# Antibody Fv design against bacterial methionine–tRNA ligase

Target sequence: MISMIRELIEKNYIQCQNFDKLDMRVGQIIEAEKVEKSNKLLKIQVDLGFEKKQIVSCIAKSVRPQKLIGKKVIVVANLKPAKLMGIESQGMILACGEQDDDLEIPFIKDKEIGSIVS

Starting Fv sequence: VH: EVQLVESGGGLVKPGGSLRLSCAASGFTFSGKSMNWVRQAPGKGLEWVGRIKHEKKGFPTDYAAPVKGRFTISRDDSKNTLYLQMNSLKSEDTAVYYCTTYRLIGYFIFKPFYWGQGTLVTVSS VL: QSVLTQPPSVSGAPGQRVTISCTGSSSNIGEDNQVYWYQQLPGTAPKLIIYGNDELPSGVPDRFSASKSGPSASLAITGLQAEDEADYYCQSEDIDDDDRMVFGTGTKVTVL

The two are predicted to dock like this:
């Protein structure tokens, strides 16, 4: 039996089919504001073309909301809705970083809203 | 795996100095704010200070009892956090821990990780 | 420096439920703060048992639970066992003080 298959399992690898469960799309931010009485949360309205979504994100310490408006971002569109400080979040905007005051958001330059991300 | 290992504790006389180290591994040390926390024998946990990361210019902040006497620094090339303790007093006797968190759950949660601590004893 | 208030001690018989309160202010236990709980056995480092107000790290038994309401948080231990005898600390971060760590006064849990 091939030892490479066992090595993959030991490194917590996933199958490509598991990645296909994510519905990731290009979205354009149409509104962004700090959540009232929060220094950590932004409430964001994102246009996916085929629908609009409200997203609550823990990026306020890293990103000023005015800098997000009009930007195209990567959205995980099929997350189960959840509430953060009583506000419904219907997806997630991808970001990266190790510290909550130093997160970076990857932006999409020239793709249409609603485009598949893979 | 996140690991934090403190070292450099020992016995020192009042008025003396000591430098503690915290060796870090299993995460991107250079991007993280780092804390020092202490615990005197039979007492509770007490925040000592924090140093933020390079993108913020390494700002430091200290608890009032140690301000002006303790200095936090870091060497990101060595993944090492330092605590320089000067003008030591008997009330500085404690186990000293370094701690930081990692972001999980899409940056919502911040579980803290701790080292095992290093004992500093300030005694005549 | 701010501190969170805990009872000095609580006790219970094996199998019983005990709770530990943790009281702060709106700047350190409020809607924009997370509460943490630590278990500390003698001579050891604090062990994280609750983060994010009510989340359990992998390997922590589900007989530990926690909640937050207003300026207060609570840790509950059900099915109390002898190995639960330890010191327990709550912790938060103060949003008015640049998210500085703030610790509770500590509670000794005694198993009768």
């Amino acid at each position: 039996m091939i030892s490479m298959i066992r090595e993959l399992i030991e490194k917590n690898y996933i199958q490509c089919q598991n990645f296909d469960k994510l519905d990731m799309r290009v979205g354009q931010i149409i509104e962004a504001e700090k959540v009232e009485k929060s220094n950590k949360l932004l409430k964001i309205q994102v246009d996916l073309g085929f629908e609009k979504k409200q997203i609550v994100s823990c990026i306020a310490k890293s990103v000023r909301p005015q800098k997000l408006i009009g930007k195209k971002v990567i959205v995980v569109a099929n997350l189960k809705p959840a509430k953060l400080m009583g506000i419904e979040s219907q997806g997630m905007i991808l970001a990266c970083g190790e510290q909550d005051d130093d997160l970076e958001i990857p932006f999409i330059k020239d793709k249409e809203i609603g485009s598949i991300v893979s | 795996e996140v690991q934090l290992v403190e070292s450099g504790g020992g016995l020192v006389k009042p008025g003396g100095s000591l430098r503690l180290s915290c060796a870090a591994s299993g995460f991107t040390f250079s991007g993280k704010s780092m804390n020092w926390v202490r615990q005197a024998p039979g007492k509770g946990l007490e925040w000592v200070g924090r140093i933020k990361h390079e993108k913020k210019g390494f700002p430091t902040d200290y608890a009032a009892p140690v301000k002006g006497r303790f200095t936090i620094s870091r060497d990101d090339s060595k993944n090492t956090l330092y605590l320089q303790m000067n003008s030591l007093k008997s009330e500085d006797t404690a186990v000293y821990y370094c701690t930081t968190y990692r972001l999980i759950g899409y940056f919502i949660f911040k579980p803290f990780y701790w080292g095992q601590g290093t004992l500093v004893t300030v005694s005549s | 420096q701010s501190v969170l208030t805990q009872p000095p001690s609580v006790s219970g018989a094996p199998g019983q439920r005990v709770t530990i309160s943790c009281t702060g202010s709106s700047s350190n236990i409020g809607e924009d703060n997370q509460v943490y709980w630590y278990q500390q056995l003698p001579g050891t480092a604090p062990k994280l048992i609750i983060y994010g107000n009510d989340e359990l790290p992998s390997g922590v038994p589900d007989r530990f639970s926690a909640s937050k309401s207003g300026p207060s948080a609570s840790l509950a231990i059900t099915g109390l066992q002898a190995e639960d005898e330890a010191d327990y600390y709550c912790q938060s971060e103060d949003i008015d003080d640049d998210d500085r760590m703030v610790f509770g006064t500590g509670t000794k849990v005694t198993v009768l």

The site on this methionine–tRNA ligase has three parts. An acidic loop from Glu98 to Asp102 faces the heavy chain, a basic region around Lys40 and Lys61 faces the light chain, and a nonpolar patch including Cys58, Leu84 and Met92 meets CDR-H3.

Binder residues carry H: (heavy) or L: (light), target residues have no prefix, and numbering is sequential along each chain. Each variant is built from and compared with the parent sequence, the best design up to that point. All structures and binding effects here are computed predictions, not measurements.

## 1. H:Ser33Gly and H:Lys56His

For the binder carrying H:Ser33Gly and H:Lys56His, predicted association with the target is strongly disfavored relative to the parent sequence. Originally, the H:Ser33 backbone hydrogen-bonds to Gln99 and H:Lys56 rests against Asp101. The variant has no reliable pose, so the cause is unclear, though glycine may loosen CDR-H1. Both substitutions are dropped.

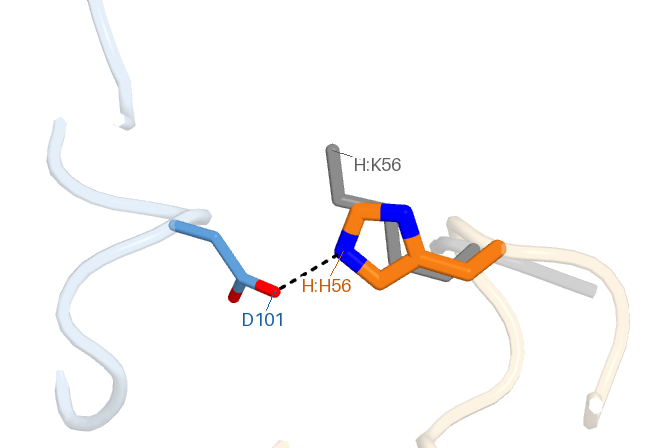
H:Lys56His near Asp101, with the old side chain in gray, the new one in orange and target residues in blue. Here and below, any dashes link polar atoms that lie close in one sampled model; the text goes by what most predictions agree on, which may be fewer bonds.

## 2. H:Lys56Tyr and H:Leu103Thr

Carrying H:Lys56Tyr and H:Leu103Thr, the modeled complex appears less stable than that of the parent sequence. H:Tyr56 stays against Asp101 and adds a hydrogen bond to its backbone. H:Leu103 lies along Glu98, Gln99 and Asp100, whereas threonine packs only against Gln99 and bonds to the Glu98 backbone. The new bonds may not repay the lost packing and positive charge. Neither substitution is kept.

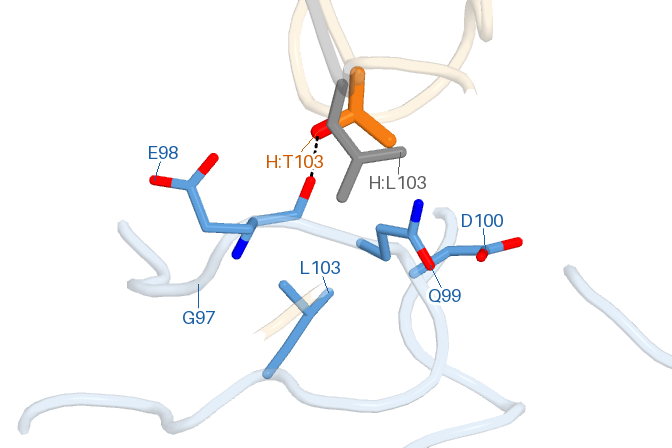
H:Leu103Thr beside Glu98, Gln99 and Asp100.

## 3. H:Lys32Val and H:Tyr106Arg

Modeling places the variant with H:Lys32Val and H:Tyr106Arg above the parent sequence. In CDR-H1, valine gives up lysine's hydrogen bonds to the Glu98 backbone and Gln99 but nestles against both residues. H:Thr28 and H:Thr100 now bond to Glu98 and Gln99, respectively, which may compensate. In CDR-H3, arginine preserves tyrosine's contact with Met92. Their separate contributions are unknown, and both enter the parent sequence.

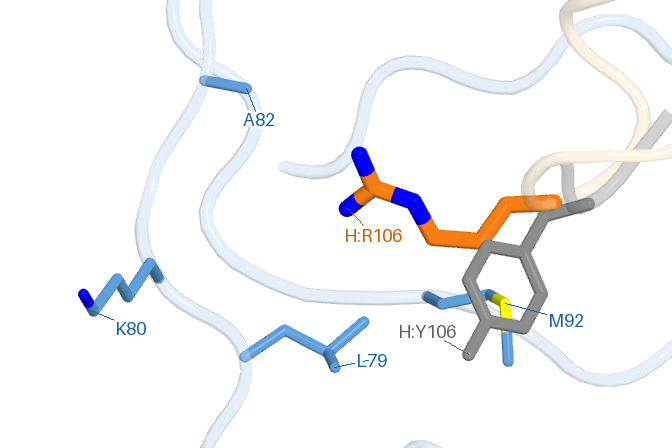
H:Tyr106Arg among Leu79, Lys80, Ala82 and Met92.

## 4. H:Val32Thr, H:Tyr101Glu and L:Asp99Tyr

The variant with H:Val32Thr, H:Tyr101Glu and L:Asp99Tyr is predicted to engage the target far less strongly than the parent sequence. No dependable pose emerges. Glutamate puts negative charge where H:Tyr101 bonds to Asp100, tyrosine cannot make L:Asp99's salt bridges to Lys40 and Lys61, and threonine adds polarity where H:Val32 packs. Any of these could contribute, and all are discarded.

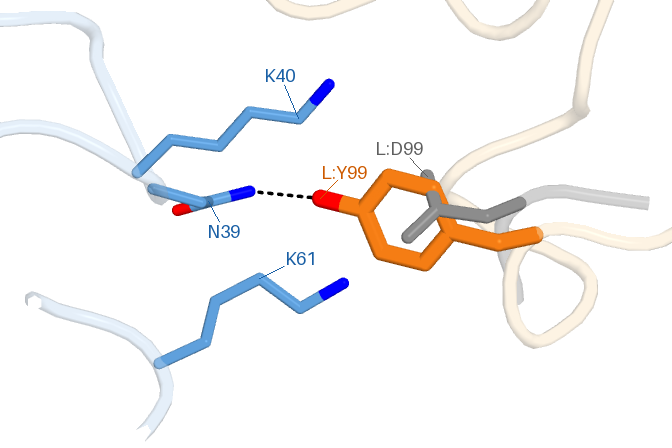
L:Asp99Tyr near Asn39, Lys40 and Lys61.

## 5. H:Lys55Ile and H:Lys110Gln

With H:Lys55Ile and H:Lys110Gln, predicted binding weakens. Isoleucine still touches Asp102. Glutamine removes H:Lys110's like-charge approach to Lys40 but reduces its salt bridge with Asp100 to a hydrogen bond, and L:Asp99 loses its bridge to Lys40. Removing positive charge beside the acidic loop probably costs more than the relief gains. The parent sequence stands.

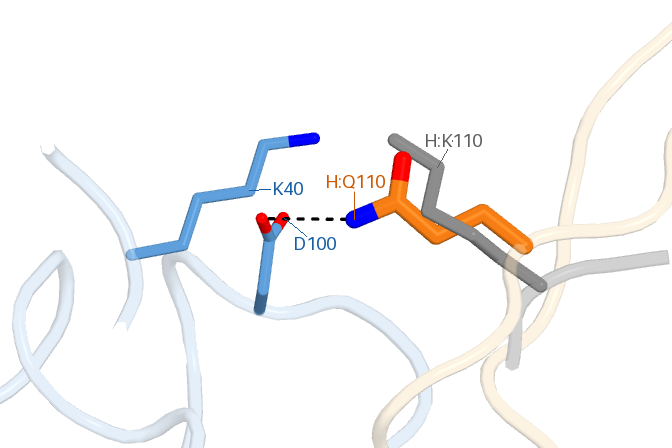
H:Lys110Gln with Lys40 and Asp100.

## 6. H:His53Arg

With H:His53Arg included, the binder is expected to underperform the parent sequence. In CDR-H2, histidine hydrogen-bonds to Asp101 and sits against Asp102, while arginine forms salt bridges with both. The contacts do not explain the decline, although immobilizing and desolvating a long, charged side chain could offset its bridges. Histidine stays.

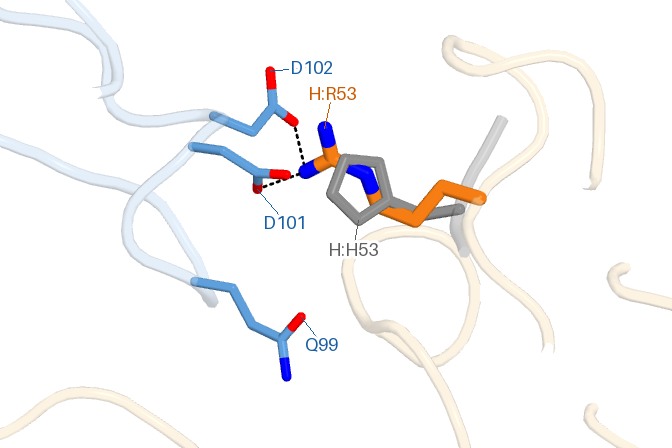
H:His53Arg beside Gln99, Asp101 and Asp102.

## 7. H:Lys55Arg and H:Thr100Glu

For the binder carrying H:Lys55Arg and H:Thr100Glu, modeled association is less favorable than for the parent sequence. Arginine adds a salt bridge to Asp102, but glutamate loses H:Thr100's hydrogen bond to Gln99. The pose shifts, separating H:Thr28 from Glu98 and breaking the H:Arg102 salt bridge to that residue. Repulsion between the new glutamate and the acidic loop is a plausible cause. Neither substitution is retained.

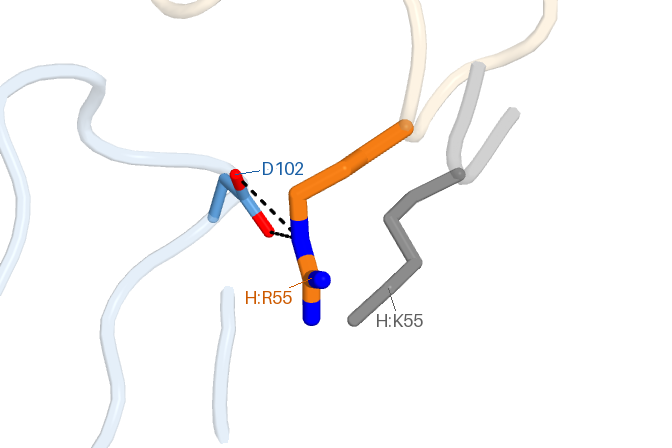
H:Lys55Arg next to Asp102.

## 8. H:Val32Phe, H:Lys55Leu and L:Asp32Thr

Carrying H:Val32Phe, H:Lys55Leu and L:Asp32Thr, the modeled complex appears about as stable as that of the parent sequence. Phenylalanine covers Glu98 and Gln99 as valine does, while leucine only grazes Asp102. L:Thr32 trades aspartate's hydrogen bonds with Ser38, Asn39 and Lys40 for packing against Ser38 and Met85. H:Tyr101 gains bonds to the acidic loop and H:Thr28 leaves Glu98, so gains and losses may cancel. The parent sequence is unchanged.

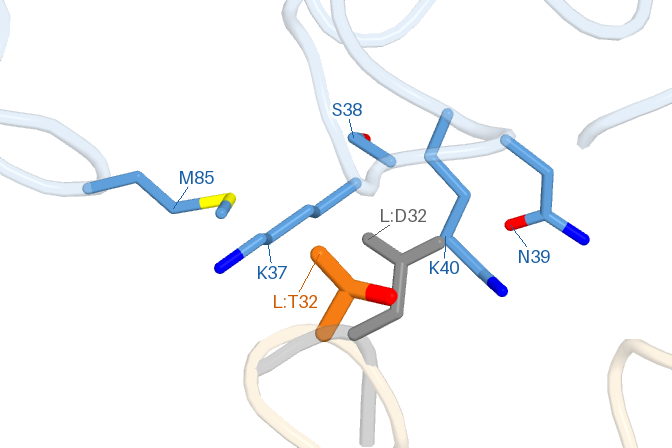
L:Asp32Thr near Ser38, Asn39, Lys40 and Met85.

## 9. H:Tyr101Leu

Modeling places H:Tyr101Leu far below the parent sequence, with no trustworthy pose. This CDR-H3 tyrosine lies against Gln99, bonds to it through the backbone and also hydrogen-bonds to Asp100. Leucine has neither a flat ring nor a polar group, which suggests that hydrophobicity alone is insufficient here. Tyrosine remains.

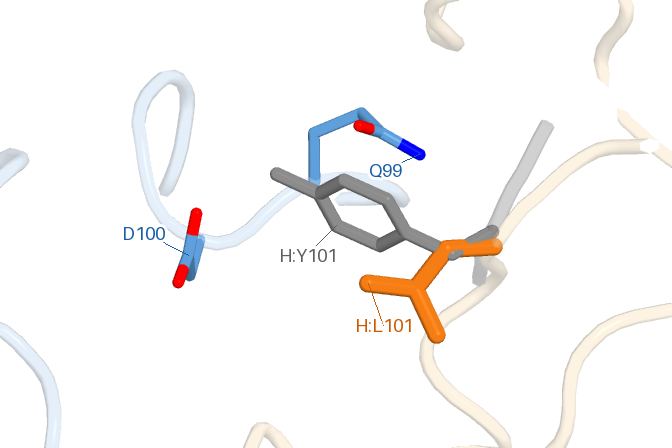
H:Tyr101Leu beside Gln99 and Asp100.

## 10. H:Ile108Gly, H:Pro111Ile and L:Asp98Asn

The variant with H:Ile108Gly, H:Pro111Ile and L:Asp98Asn is predicted to engage the target more strongly than the parent sequence. Glycine surrenders isoleucine's packing against Cys58 and Leu84, and the other substituted positions make no persistent contact before or after. Meanwhile, H:Phe107 moves from the target's Ala95, Cys96 and Leu103 onto Ala82 and Leu84. Adding glycine and removing proline may let CDR-H3 settle differently, but no single substitution can be credited. All three carry forward.

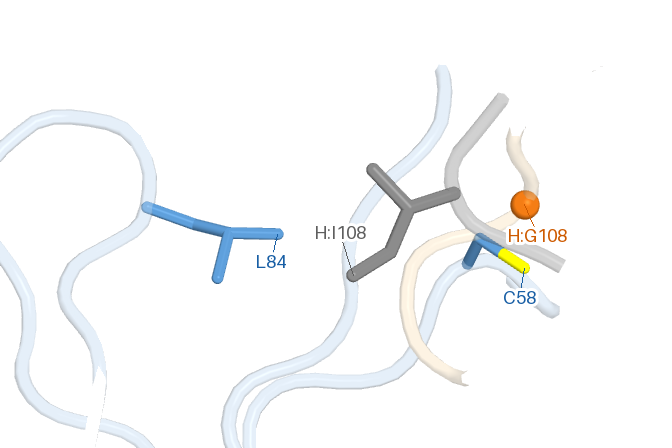
H:Ile108Gly near Cys58 and Leu84.

## 11. H:Tyr101His

With H:Tyr101His, computed binding weakens. Histidine keeps the backbone bond and packing at Gln99 and adds a side-chain bond there, but loses the bond to Asp100. H:Arg106 also leaves Met92. The smaller ring may fill tyrosine's place only partly, and it is not adopted.

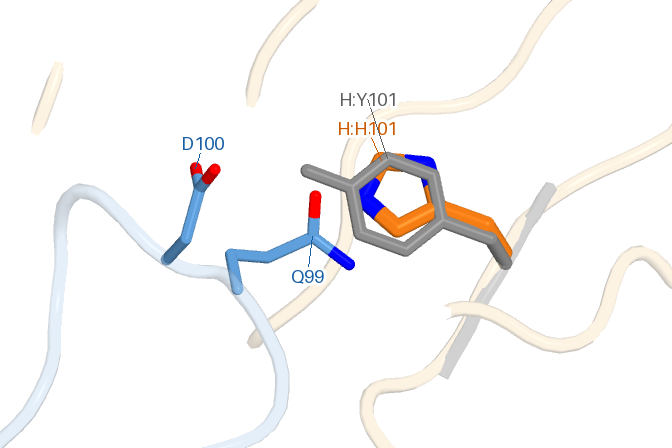
H:Tyr101His with Gln99 and Asp100.

## 12. H:Tyr101Asp and L:Asp32Glu

With H:Tyr101Asp and L:Asp32Glu included, the binder is expected to fall far short of the parent sequence. L:Glu32 preserves aspartate's hydrogen bonds, though not its packing against Lys40. H:Asp101 bonds to Gln99 but loses tyrosine's packing there and its link to Asp100, and the pose moves. A small acid facing the acidic loop is the likelier culprit, given the other results at that position. Both are dropped.

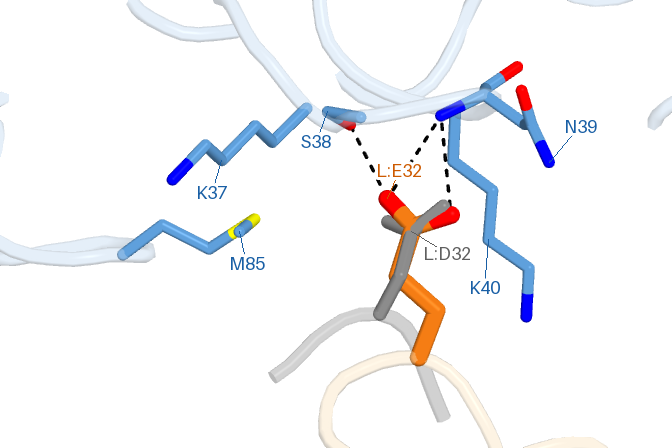
L:Asp32Glu near Ser38, Asn39 and Lys40.

## 13. H:Tyr101Trp and L:Asn33Leu

For the binder carrying H:Tyr101Trp and L:Asn33Leu, predicted association is on par with the parent sequence. Tryptophan retains the packing and backbone bond at Gln99 without bonding to Asp100. L:Leu33, like asparagine, only brushes Lys40. Elsewhere, L:Glu93 gains a salt bridge to Lys40 while L:Asp99 loses its bridge to Lys61. A large aromatic ring seems acceptable against Gln99, at least in this pairing. The parent sequence stays.

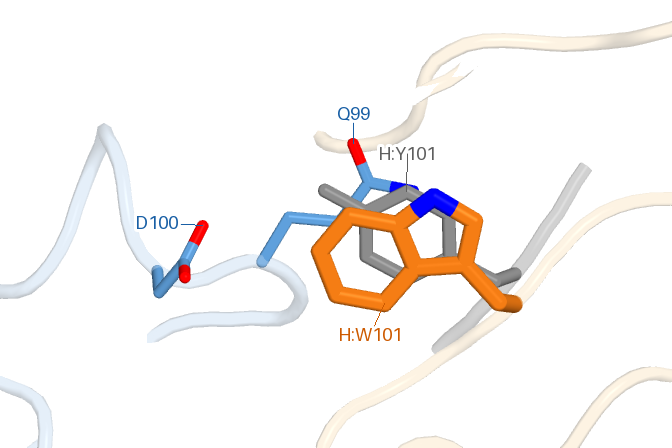
H:Tyr101Trp beside Gln99 and Asp100.

## 14. L:Gln34Glu

Carrying L:Gln34Glu, the modeled complex appears more stable than that of the parent sequence. This CDR-L1 glutamine has no lasting target contact, whereas the similarly sized glutamate forms a salt bridge with Lys40, the likely source of the gain. H:Arg106 also bonds to the Ser89 backbone, H:Phe107 reaches Val56 and H:Phe109 meets Leu84, although L:Glu31 leaves Met85. The substitution is kept.

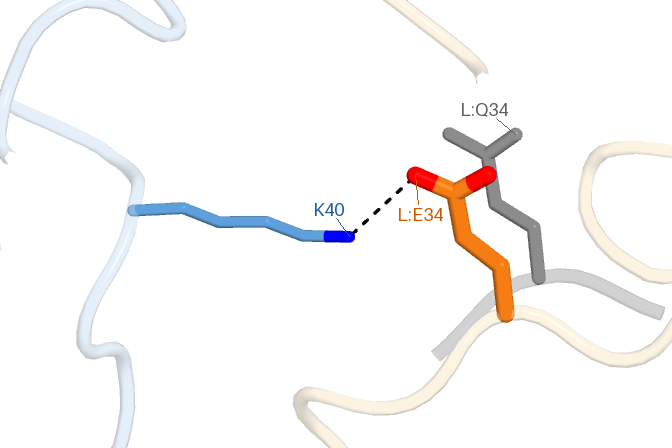
L:Gln34Glu next to Lys40.

## The resulting design

The best design combines H:Lys32Val, H:Tyr106Arg, H:Ile108Gly, H:Pro111Ile, L:Gln34Glu and L:Asp98Asn. It has a confidently modeled interface and is predicted to bind far better than the starting Fv.

Final Fv sequence: VH: EVQLVESGGGLVKPGGSLRLSCAASGFTFSGVSMNWVRQAPGKGLEWVGRIKHEKKGFPTDYAAPVKGRFTISRDDSKNTLYLQMNSLKSEDTAVYYCTTYRLIGRFGFKIFYWGQGTLVTVSS VL: QSVLTQPPSVSGAPGQRVTISCTGSSSNIGEDNEVYWYQQLPGTAPKLIIYGNDELPSGVPDRFSASKSGPSASLAITGLQAEDEADYYCQSEDIDDNDRMVFGTGTKVTVL

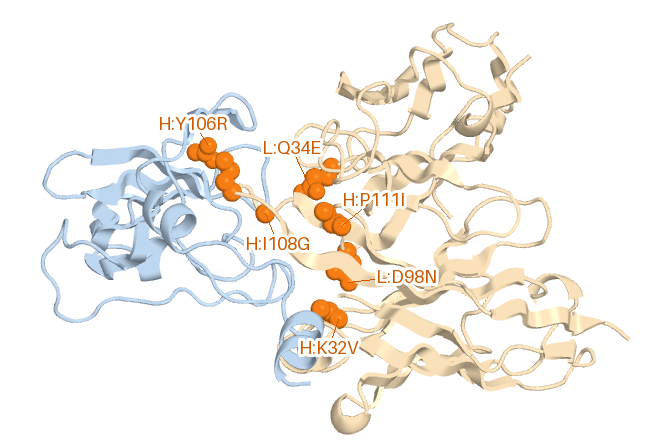
The whole final complex, with the target in pale blue, the binder in pale orange and side chains that differ from the start as orange spheres.

## What the predictions favor

Along the acidic loop, the predictions favor close packing and neutral hydrogen-bonding groups. Position H:101 needs a large aromatic side chain against Gln99, with tyrosine best supported. H:Thr28, H:Val32, H:Ser33, H:His53, H:Thr100 and H:Leu103 complete that surface, with H:Lys55 and H:Lys56 beside the aspartates.

At the nonpolar patch, they favor H:Phe107 and H:Phe109 against Leu84, with glycine at H:108 as part of a combined change. H:Arg106 lies along Leu79 and Met92 and bonds to the Lys80 and Ser89 backbones.

At the basic region, they favor light-chain acids: L:Glu34 for Lys40, L:Asp99 for Lys61, and L:Asp32 for hydrogen bonds to Ser38 and Asn39.

The models argue against small or aliphatic replacements at H:101 and, from combined substitutions, against acids at H:100 or H:101. A new salt bridge alone does not ensure better predicted binding, as H:His53Arg shows.